Shikimate kinase from Vibrio: questions on a 64-residue minibinder

The target is shikimate kinase from Vibrio.

Target sequence: MANRTLIFGNIGAGKSALAIKVSSITGQKHIELDELAWHDEQHSIAEKMQFLSSELQHLNTSGNWVAEGVFGQSLSKLMVKTTQVIFLDMPLLVCLNQLDKRYRNKLHVSDLERQKLWARSYYQRETANSYAYHNELFDRFSGHKIRISDAKSLKEFCTKLDRTKNAHNLTLID

Starting binder, the first reference: SEEEKRVEELKKKFKTPEEVVEALESMYKSAKEKGGSSPFLFPEFFDLPSVEQLISVYLYLEEQ

Backbone model:
């Protein structure tokens, strides 16, 4: 049985950290969907779009993966093959604090403030990268799905995940 | 919806993925000249409504 987990939510919500934990326990390959839209002065828009399309096509053919991102166009393309959805619907203050921790001393102050501004706009923007769009994806998904909205629920999920590893080996299937 | 209608209109205008990329590159160049900050440092460019619509069209054309 293939395990194809899709994690989405605001920037700063902890999607990558959760995906890394899932990957380390289950052996699912971690896929960073947003990487090409970010921090890459080496590639043209043409190269980024080609790679995105190729990666989405590859993921939709087979494999065990945990993919995570904010960009709803990528997320929606993977929904057909996704077996589990996790919406990291974390409070804005949590997202802002995690952005600060992640990027203080790594980004220029103005760049960090731009990221935080984008994080704040998540709840009011009308694009596929918005709270509204992510909520619609979550509501429409008919398979196994989990909404995580606070640190307690996140900790409980991680504890359950750790128990799965301890009770079975890395081949546990949902 | 009005968003879906806008995407459908763009599908009529663009015949190839390359045409969509040319439009995206033109928009990025214009934003960079006006803003002074690179959109690629933050994904704000890829969140502009018109850019989102073009990305949808690009992905559609790649599936054809």
């Amino acid at each position: 049985m293939a395990n194809r987990t899709l994690i989405f939510g605001n920037i700063g919500a902890g999607k990558s950290a959760l995906a890394i934990k899932v990957s380390s326990i289950t052996g699912q390959k971690h896929i960073e969907l947003d990487e090409l839209a970010w921090h890459d002065e080496q590639h043209s828009i043409a190269e980024k779009m080609q790679f995105l399309s190729s990666e989405l096509q590859h993921l939709n053919t087979s494999g065990n993966w945990v993919a995570e991102g904010v960009f709803g166009q990528s997320l929606s393309k993977l929904m057909v093959k996704t077996t589990q959805v996790i919406f990291l619907d974390m409070p804005l203050l949590v997202c802002l604090n995690q952005l600060d921790k992640r990027y203080r001393n790594k980004l220029h102050v103005s760049d960090l403030e731009r990221q935080k501004l984008w994080a704040r706009s998540y709840y009011q923007r009308e694009t596929a990268n918005s709270y509204a769009y992510h909520n619609e994806l979550f509501d429409r998904f008919s398979g196994h799905k989990i909404r995580i909205s606070d640190a307690k629920s996140l900790k409980e999920f991680c504890t359950k995940l750790d128990r799965t590893k301890n009770a079975h080996n890395l081949t546990l299937i949902d | 919806s009005e968003e879906e209608k806008r995407v459908e209109e763009l599908k009529k205008k663009f015949k190839t993925p390359e045409e969509v990329v040319e439009a995206l590159e033109s928009m990025y160049k214009s934003a960079k000249e006006k803003g002074g900050s690179s959109p690629f440092l933050f994904p704000e460019f890829f969140d502009l409504p018109s850019v989102e619509q073009l990305i949808s069209v690009y992905l559609y054309l790649e599936e054809q």

Both the structures and the outcomes below are computed, not measured: the effect of each substitution is inferred from how favorably a structure prediction model rates the interface.

1. Problem: Glu52 sits in helix 4 of the binder, where it packs against Gln73, Thr127 and Asn129 of the target and hydrogen-bonds to Asn129 and to the backbone of Ala128. I have been asked to check the E52D variant: is it a better binder than the reference? Solution: Yes, it is the better binder by prediction, and it becomes the new reference. Asp52 keeps the bond to the Ala128 backbone and the packing on Thr127, and exchanges the Asn129 bond for one to Gln73. Elsewhere, the backbone of binder Phe46 now bonds to Asn129, and binder Asp47 packs on Arg125. Plausibly, the shorter acid keeps the useful charge while fitting this polar patch more closely.

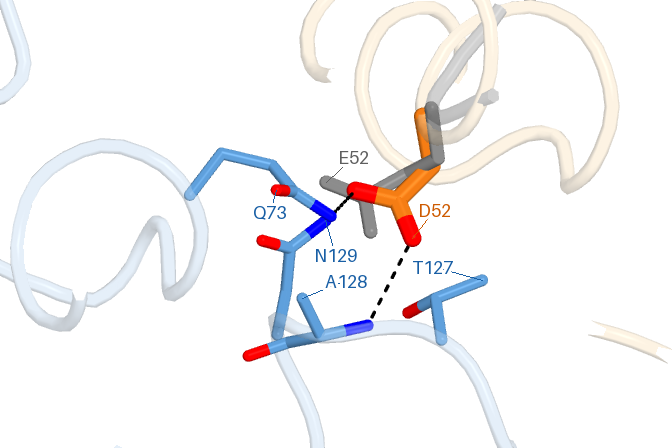
Close-up of E52D, with the old side chain in gray, the new one in orange and target residues Gln73, Thr127, Ala128 and Asn129 in blue. Only one of the repeated predictions is pictured each time, with dashes for its possible hydrogen bonds; the text goes by what most predictions agree on, which may be fewer bonds.

2. Problem: Phe42, in binder helix 3, packs against Arg114 of the target. How would you characterise the impact of F42K on the bound state? Solution: The bound state is predicted to be destabilised, so the reference stays as it is. Lys42 finds no lasting contact on the target, and the binder settles in a different pose. A likely reason is charge: the substitution replaces an aromatic ring with a positive group beside a positively charged arginine.

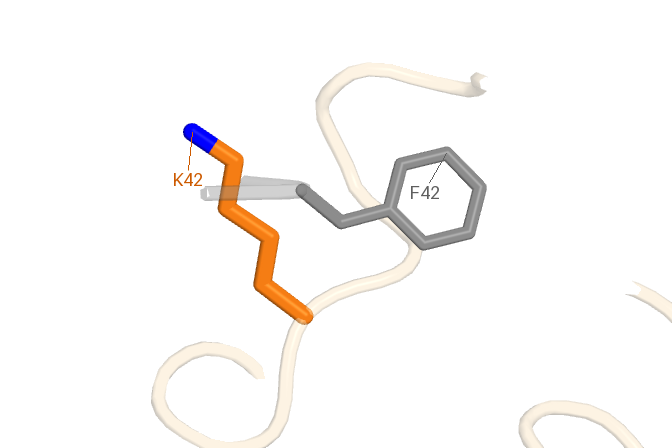
Close-up of F42K, with the old binder laid onto the new pose; no target residue is close enough to be drawn.

3. Problem: Tyr58, in binder helix 4, rests its ring against Met49 of the target. Is the Y58Q variant worth synthesizing if the goal is tighter binding? Solution: No, it is expected to bind much worse, and the reference is kept. The model no longer settles on a pose it trusts, so there are no new contacts to read. Glutamine is smaller and more polar than tyrosine, and probably makes a poor partner for the greasy side chain of Met49.

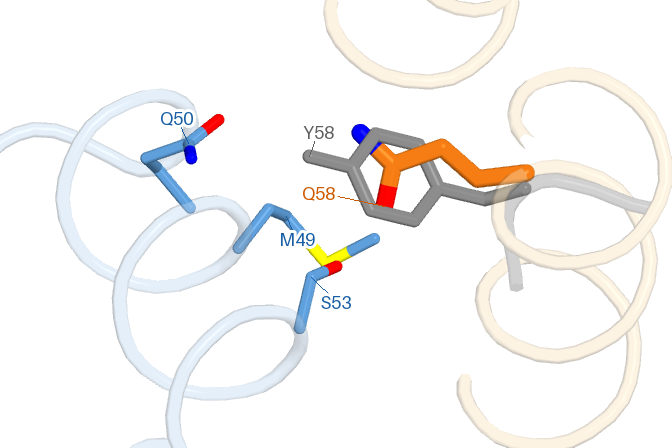
Close-up of Y58Q, with target residues Met49, Gln50 and Ser53.

4. Problem: Ser37 and Ser38 lie in the binder loop between helices 2 and 3. Ser37 only grazes Asp111 and Arg114 of the target, and Ser38 only grazes Glu41 and Arg114. If S37N and S38E were chosen together, would the binder hold the target more firmly? Solution: No, far less firmly, according to the prediction, and the reference does not change. The pose is no longer reliable. Such light contacts do not explain so large a loss, and because the two substitutions come together, neither can be singled out.

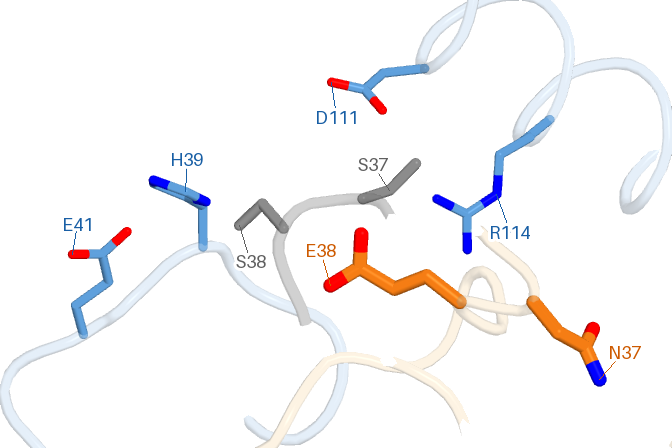
Close-up of S37N and S38E, the variant laid onto the earlier design's pose, with target residues His39, Glu41, Asp111 and Arg114.

5. Problem: Glu3, in binder helix 1, lies at the edge of the interface and makes only slight contact with Glu126 of the target. Is binding gained or reduced with E3R? Solution: Reduced, and by a large margin, in the model's estimate; the reference remains. No dependable pose emerges. The contacts offer no explanation, since placing a positive charge near Glu126 might have been expected to help.

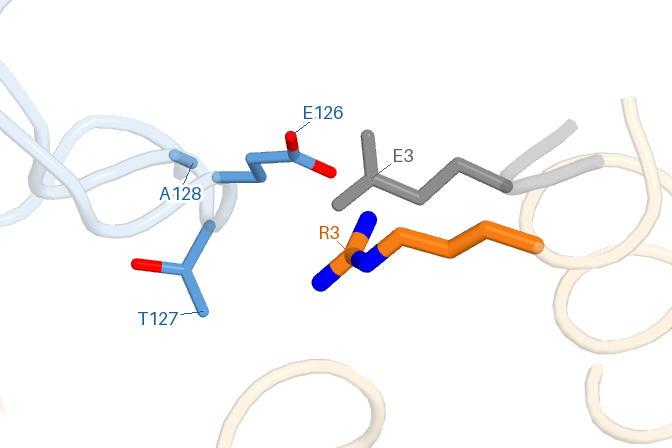
Close-up of E3R, the variant laid onto the earlier design's pose, with target residues Glu126, Thr127 and Ala128.

6. Problem: Glu63, near the end of binder helix 4, packs on Lys77 of the target and forms a salt bridge with it. Is the E63K version a better binder than the reference? Solution: No, it is predicted to be a poorer binder, and the reference stands. Lys63 makes no steady contact, and the pose shifts. Binder Glu3 gains hydrogen bonds to Gln73 and to the Ala128 backbone, as well as packing on Thr127, but binder Asp47 loses its salt bridge and packing with Arg125 and its bond to Asn129. The simplest inference is that a lysine facing Lys77 replaces attraction with repulsion.

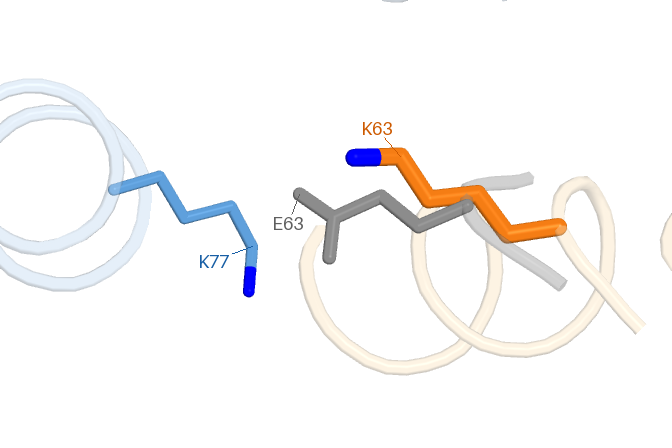
Close-up of E63K, with target residue Lys77.

7. Problem: Phe46 and Asp47 are neighbors in binder helix 3. Phe46 packs on Leu36, Ala37 and Phe71 of the target, and its backbone bonds to Asn129. Asp47 has a salt bridge with Arg125, hydrogen bonds to Trp118, Thr127 and Asn129, and packing on Trp118, Arg125 and Thr127. What is the impact of F46L with D47W on the bound state? Solution: The bound state is predicted to be essentially unaltered, so the reference is retained. Leu46 packs on Trp38 and Phe71, while Trp47 gives up the polar bonds and spreads over Ile11, Val70, Phe71, Trp118, Arg125 and Asn129. Binder Glu4 gains a salt bridge with Arg140, though it also sits near the like-charged Glu136; binder Phe42 and Asp52 lose their packing on Arg114 and Thr127. Broad aromatic packing may make up for the lost charge, but the pair cannot be separated.

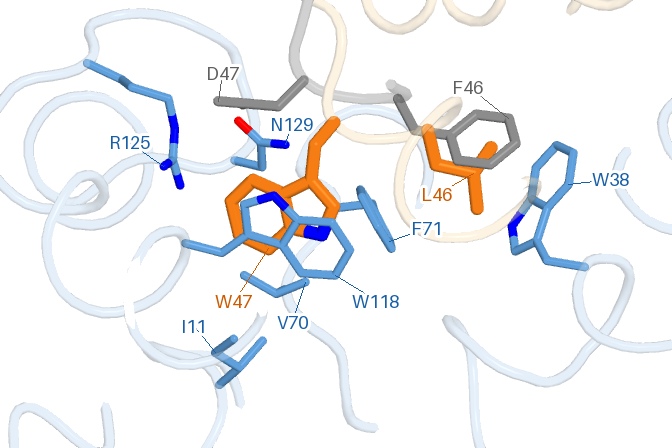
Close-up of F46L and D47W, with target residues Ile11, Trp38, Val70, Phe71, Trp118, Arg125 and Asn129.

8. Problem: Pro43, in binder helix 3, packs on Gln115 and Trp118 of the target. Would the P43Y variant be worth synthesizing for tighter binding? Solution: Yes, likely so: it is predicted to bind better, and it becomes the new reference. Tyr43 keeps Trp118 and adds Trp38 and Phe71, giving up Gln115. Nearby, binder Phe42 moves its packing from Arg114 to Lys48, and binder Asp52 packs on Gln73. A large aromatic side chain probably suits this aromatic group of target residues better than a small proline does.

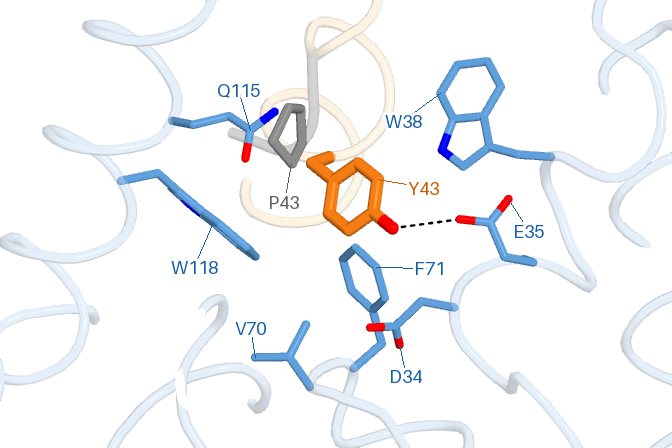
Close-up of P43Y, with target residues Asp34, Glu35, Trp38, Val70, Phe71, Gln115 and Trp118.

9. Problem: In the reference, Glu3 of binder helix 1 still only grazes Glu126 of the target, and Phe40 of binder helix 3 packs on Gln115. With E3R and F40M made together, would the binder hold on more firmly? Solution: Yes, more firmly, by prediction, and this pair is carried forward as the new reference. Arg3 packs on Ala128 and Tyr133, and Met40 reaches Arg114, Gln115 and Trp118. The Phe46 backbone bond to Asn129 and the Asp52 packing on Gln73 are lost. The wider contact at both positions fits the gain, but the credit cannot be divided. E3R did badly alone, though in a binder that still had Pro43.

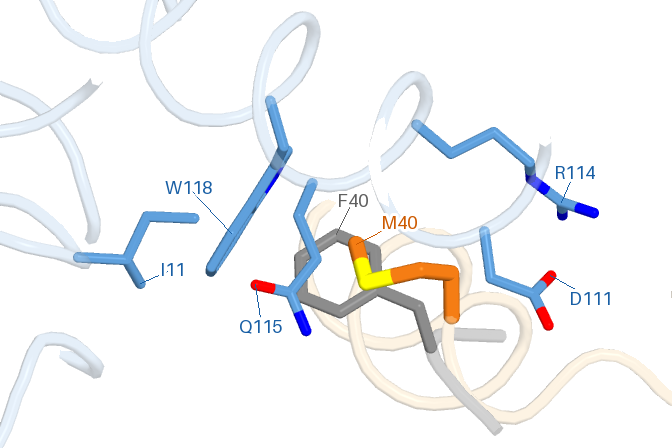
Close-up of F40M, with target residues Ile11, Asp111, Arg114, Gln115 and Trp118.

10. Problem: Ile55, in binder helix 4, packs among Trp38, Met49 and Gln73 of the target. Is binding gained or reduced with I55V? Solution: Reduced, and severely, according to the model, so the reference is unchanged. The variant yields no trustworthy pose. Valine is also greasy but one carbon shorter, so it may fill the space less well, although so small a trim hardly accounts for the whole loss.

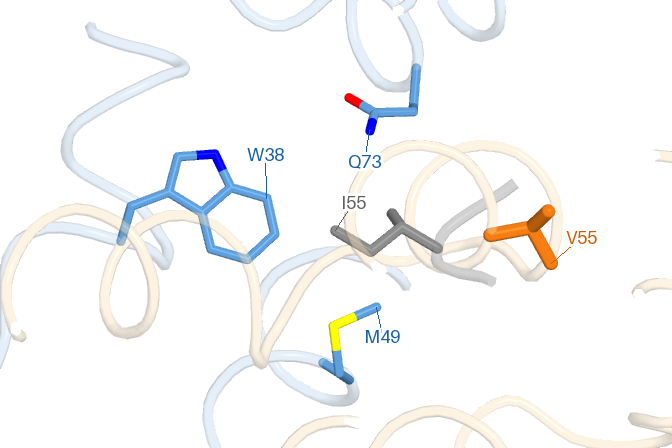
Close-up of I55V, the variant laid onto the earlier design's pose, with target residues Trp38, Met49 and Gln73.

11. Problem: Gly35, at the end of binder helix 2, scarcely meets Arg114 of the target, while Tyr43 in helix 3 packs on Phe71 and Trp118. Does the variant with G35K and Y43R bind better than the reference? Solution: No, it is predicted to be a far poorer binder, and the reference holds. Its pose cannot be relied on. Losing the tyrosine ring and adding positive charge near Arg114 could both hurt, but the pair does not show which matters.

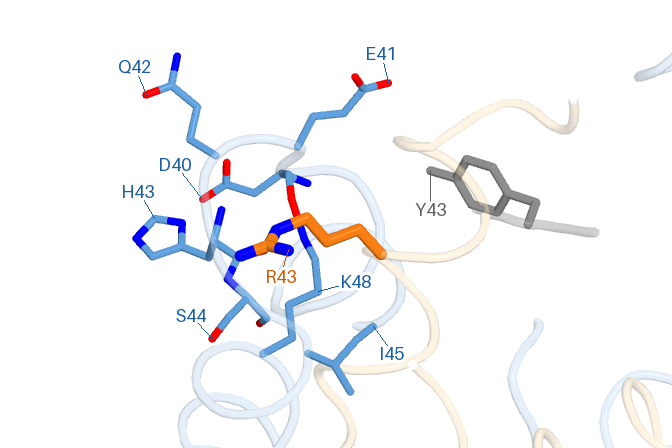
Close-up of Y43R, the variant laid onto the earlier design's pose, with target residues Asp40, Glu41, Gln42, His43, Ser44, Ile45 and Lys48.

12. Problem: Tyr60 and Glu62 sit late in binder helix 4. Tyr60 makes only marginal contact with Lys77 of the target, and Glu62 packs on and hydrogen-bonds to Ser53. How do Y60D and E62K together affect the bound state? Solution: It is predicted to be unaltered, and the reference stays. Asp60 forms a salt bridge with Lys77, and Lys62 still packs on Ser53 but bonds to Gln50 instead. Binder Val21 gains packing on Met49, while the backbone of Asp52 loses its bond to Gln73. These exchanges may roughly cancel.

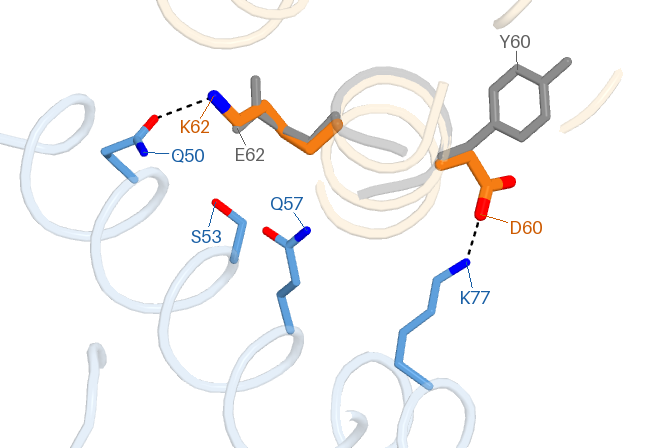
Close-up of Y60D and E62K, with target residues Gln50, Ser53, Gln57 and Lys77.

13. Problem: Now take E62K by itself, with Tyr60 left in place. Is it worth synthesizing for tighter binding? Solution: Probably not; predicted binding looks unchanged, and the reference is kept. Lys62 again packs on Ser53 of the target and bonds to Gln50 rather than Ser53. One polar contact replaces another, which fits the flat result.

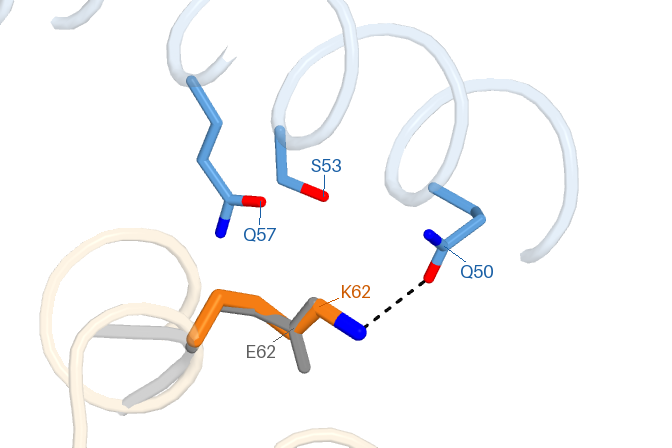
Close-up of E62K, with target residues Gln50, Ser53 and Gln57.

14. Problem: Asp47, in binder helix 3, forms a salt bridge with Arg125 of the target, bonds to Trp118, Thr127 and Asn129, and packs on Trp118 and Thr127. Would D47S give a firmer hold? Solution: No, a much weaker one is predicted, and the reference remains. The model finds no pose it can stand behind. Serine has neither the charge to pair with Arg125 nor the bulk that tryptophan brought to this position, which may be why it fares so badly.

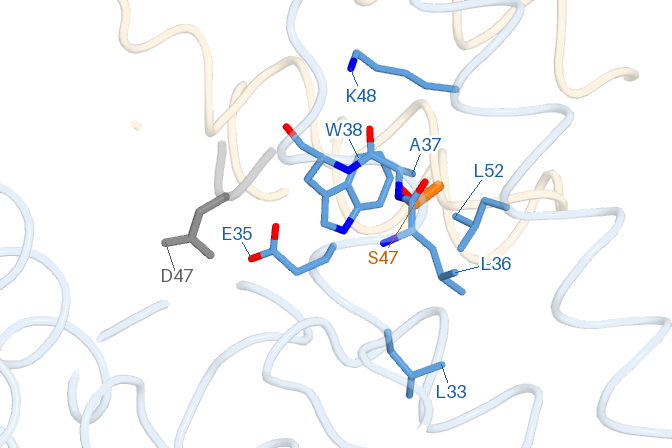
Close-up of D47S, the variant laid onto the earlier design's pose, with target residues Leu33, Glu35, Leu36, Ala37, Trp38, Lys48 and Leu52.

15. Problem: Consider Y60D alone, with Glu62 retained. Is binding gained or reduced? Solution: Neither; it is predicted to be unchanged, so the reference stays. Asp60 again forms a salt bridge with Lys77 of the target. Binder Val21 gains packing on Met49, and the Phe46 backbone regains its bond to Asn129. Perhaps the new charge pair adds little because binder Glu63 already engages Lys77.

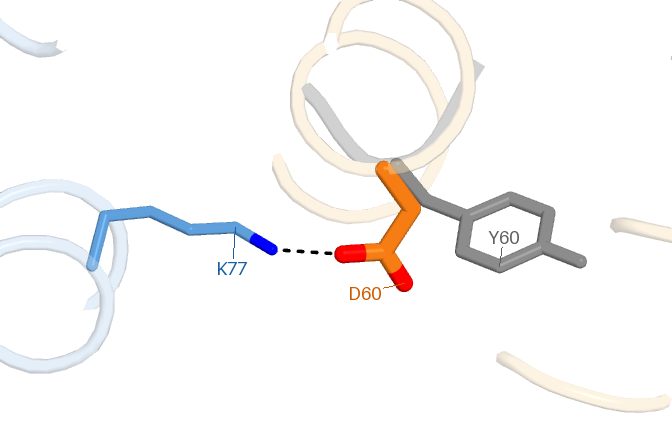
Close-up of Y60D, with target residue Lys77.

16. Problem: Tyr28, in binder helix 2, packs on Ile45 of the target. Is the Y28W version a better binder than the reference? Solution: No, the two are predicted to be on par, and the reference is not replaced. Trp28 packs on the same isoleucine, so one large aromatic side chain seems to serve as well as the other.

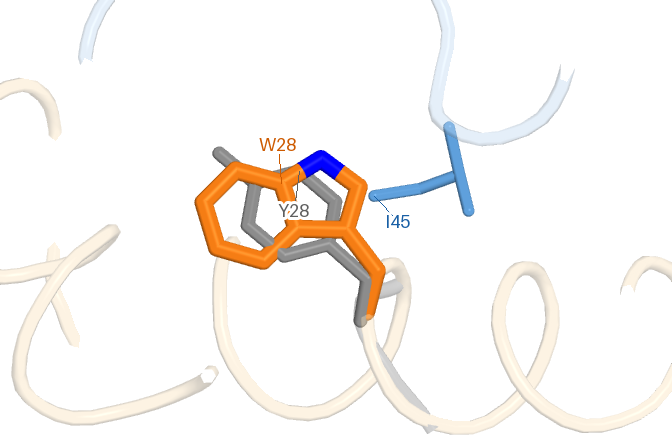
Close-up of Y28W, with target residue Ile45.

The best design overall is therefore the one from the ninth variant, which carries E3R, F40M, P43Y and E52D. It is predicted to bind far better than the starting binder.

Final binder sequence: SEREKRVEELKKKFKTPEEVVEALESMYKSAKEKGGSSPMLFYEFFDLPSVDQLISVYLYLEEQ

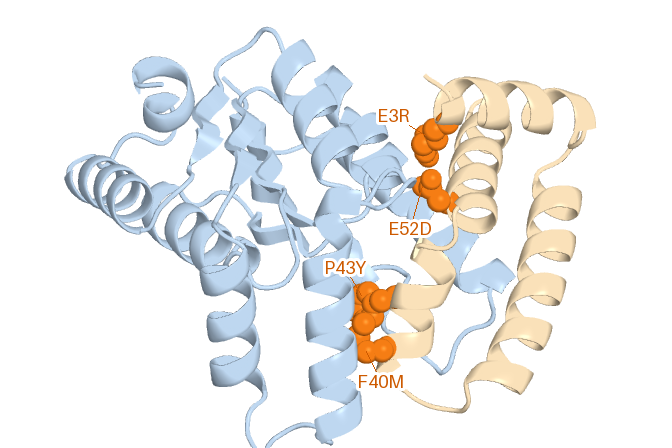
The whole final complex, with the target in pale blue, the binder in pale orange and the side chains that differ from the start as orange spheres.

What does this target want from a binder? The predictions favor a greasy, aromatic center with well-placed acids around it. In helix 4, position 55 calls for isoleucine, since even valine is predicted to fail, and position 58 wants tyrosine over glutamine against Met49. In helix 3, position 43 favors tyrosine over proline beside Phe71 and Trp118; arginine there does badly, though only in company with G35K. Position 42 favors phenylalanine over lysine.

Acids belong where the target offers positive charge or hydrogen-bonding partners. Glu63 pairs with Lys77, and lysine in its place is unfavorable. Position 52 prefers aspartate to glutamate, near Gln73 and the Ala128 backbone. At position 47, aspartate suits Arg125 and its neighbors; tryptophan is tolerated alongside F46L, but serine is not.

Some lessons stay tentative. Arg3 and Met40 help as a pair, while Arg3 alone, in an earlier background, does not. The serines at 37 and 38 are best left alone, though which one matters is unknown. Positions 28, 60 and 62 accept the substitutions tried without a predicted gain, so they are poor places to look for tighter binding. Above all, the predictions advise against trimming or polarizing the greasy contacts, and against setting lysine opposite the target's own lysines and arginines.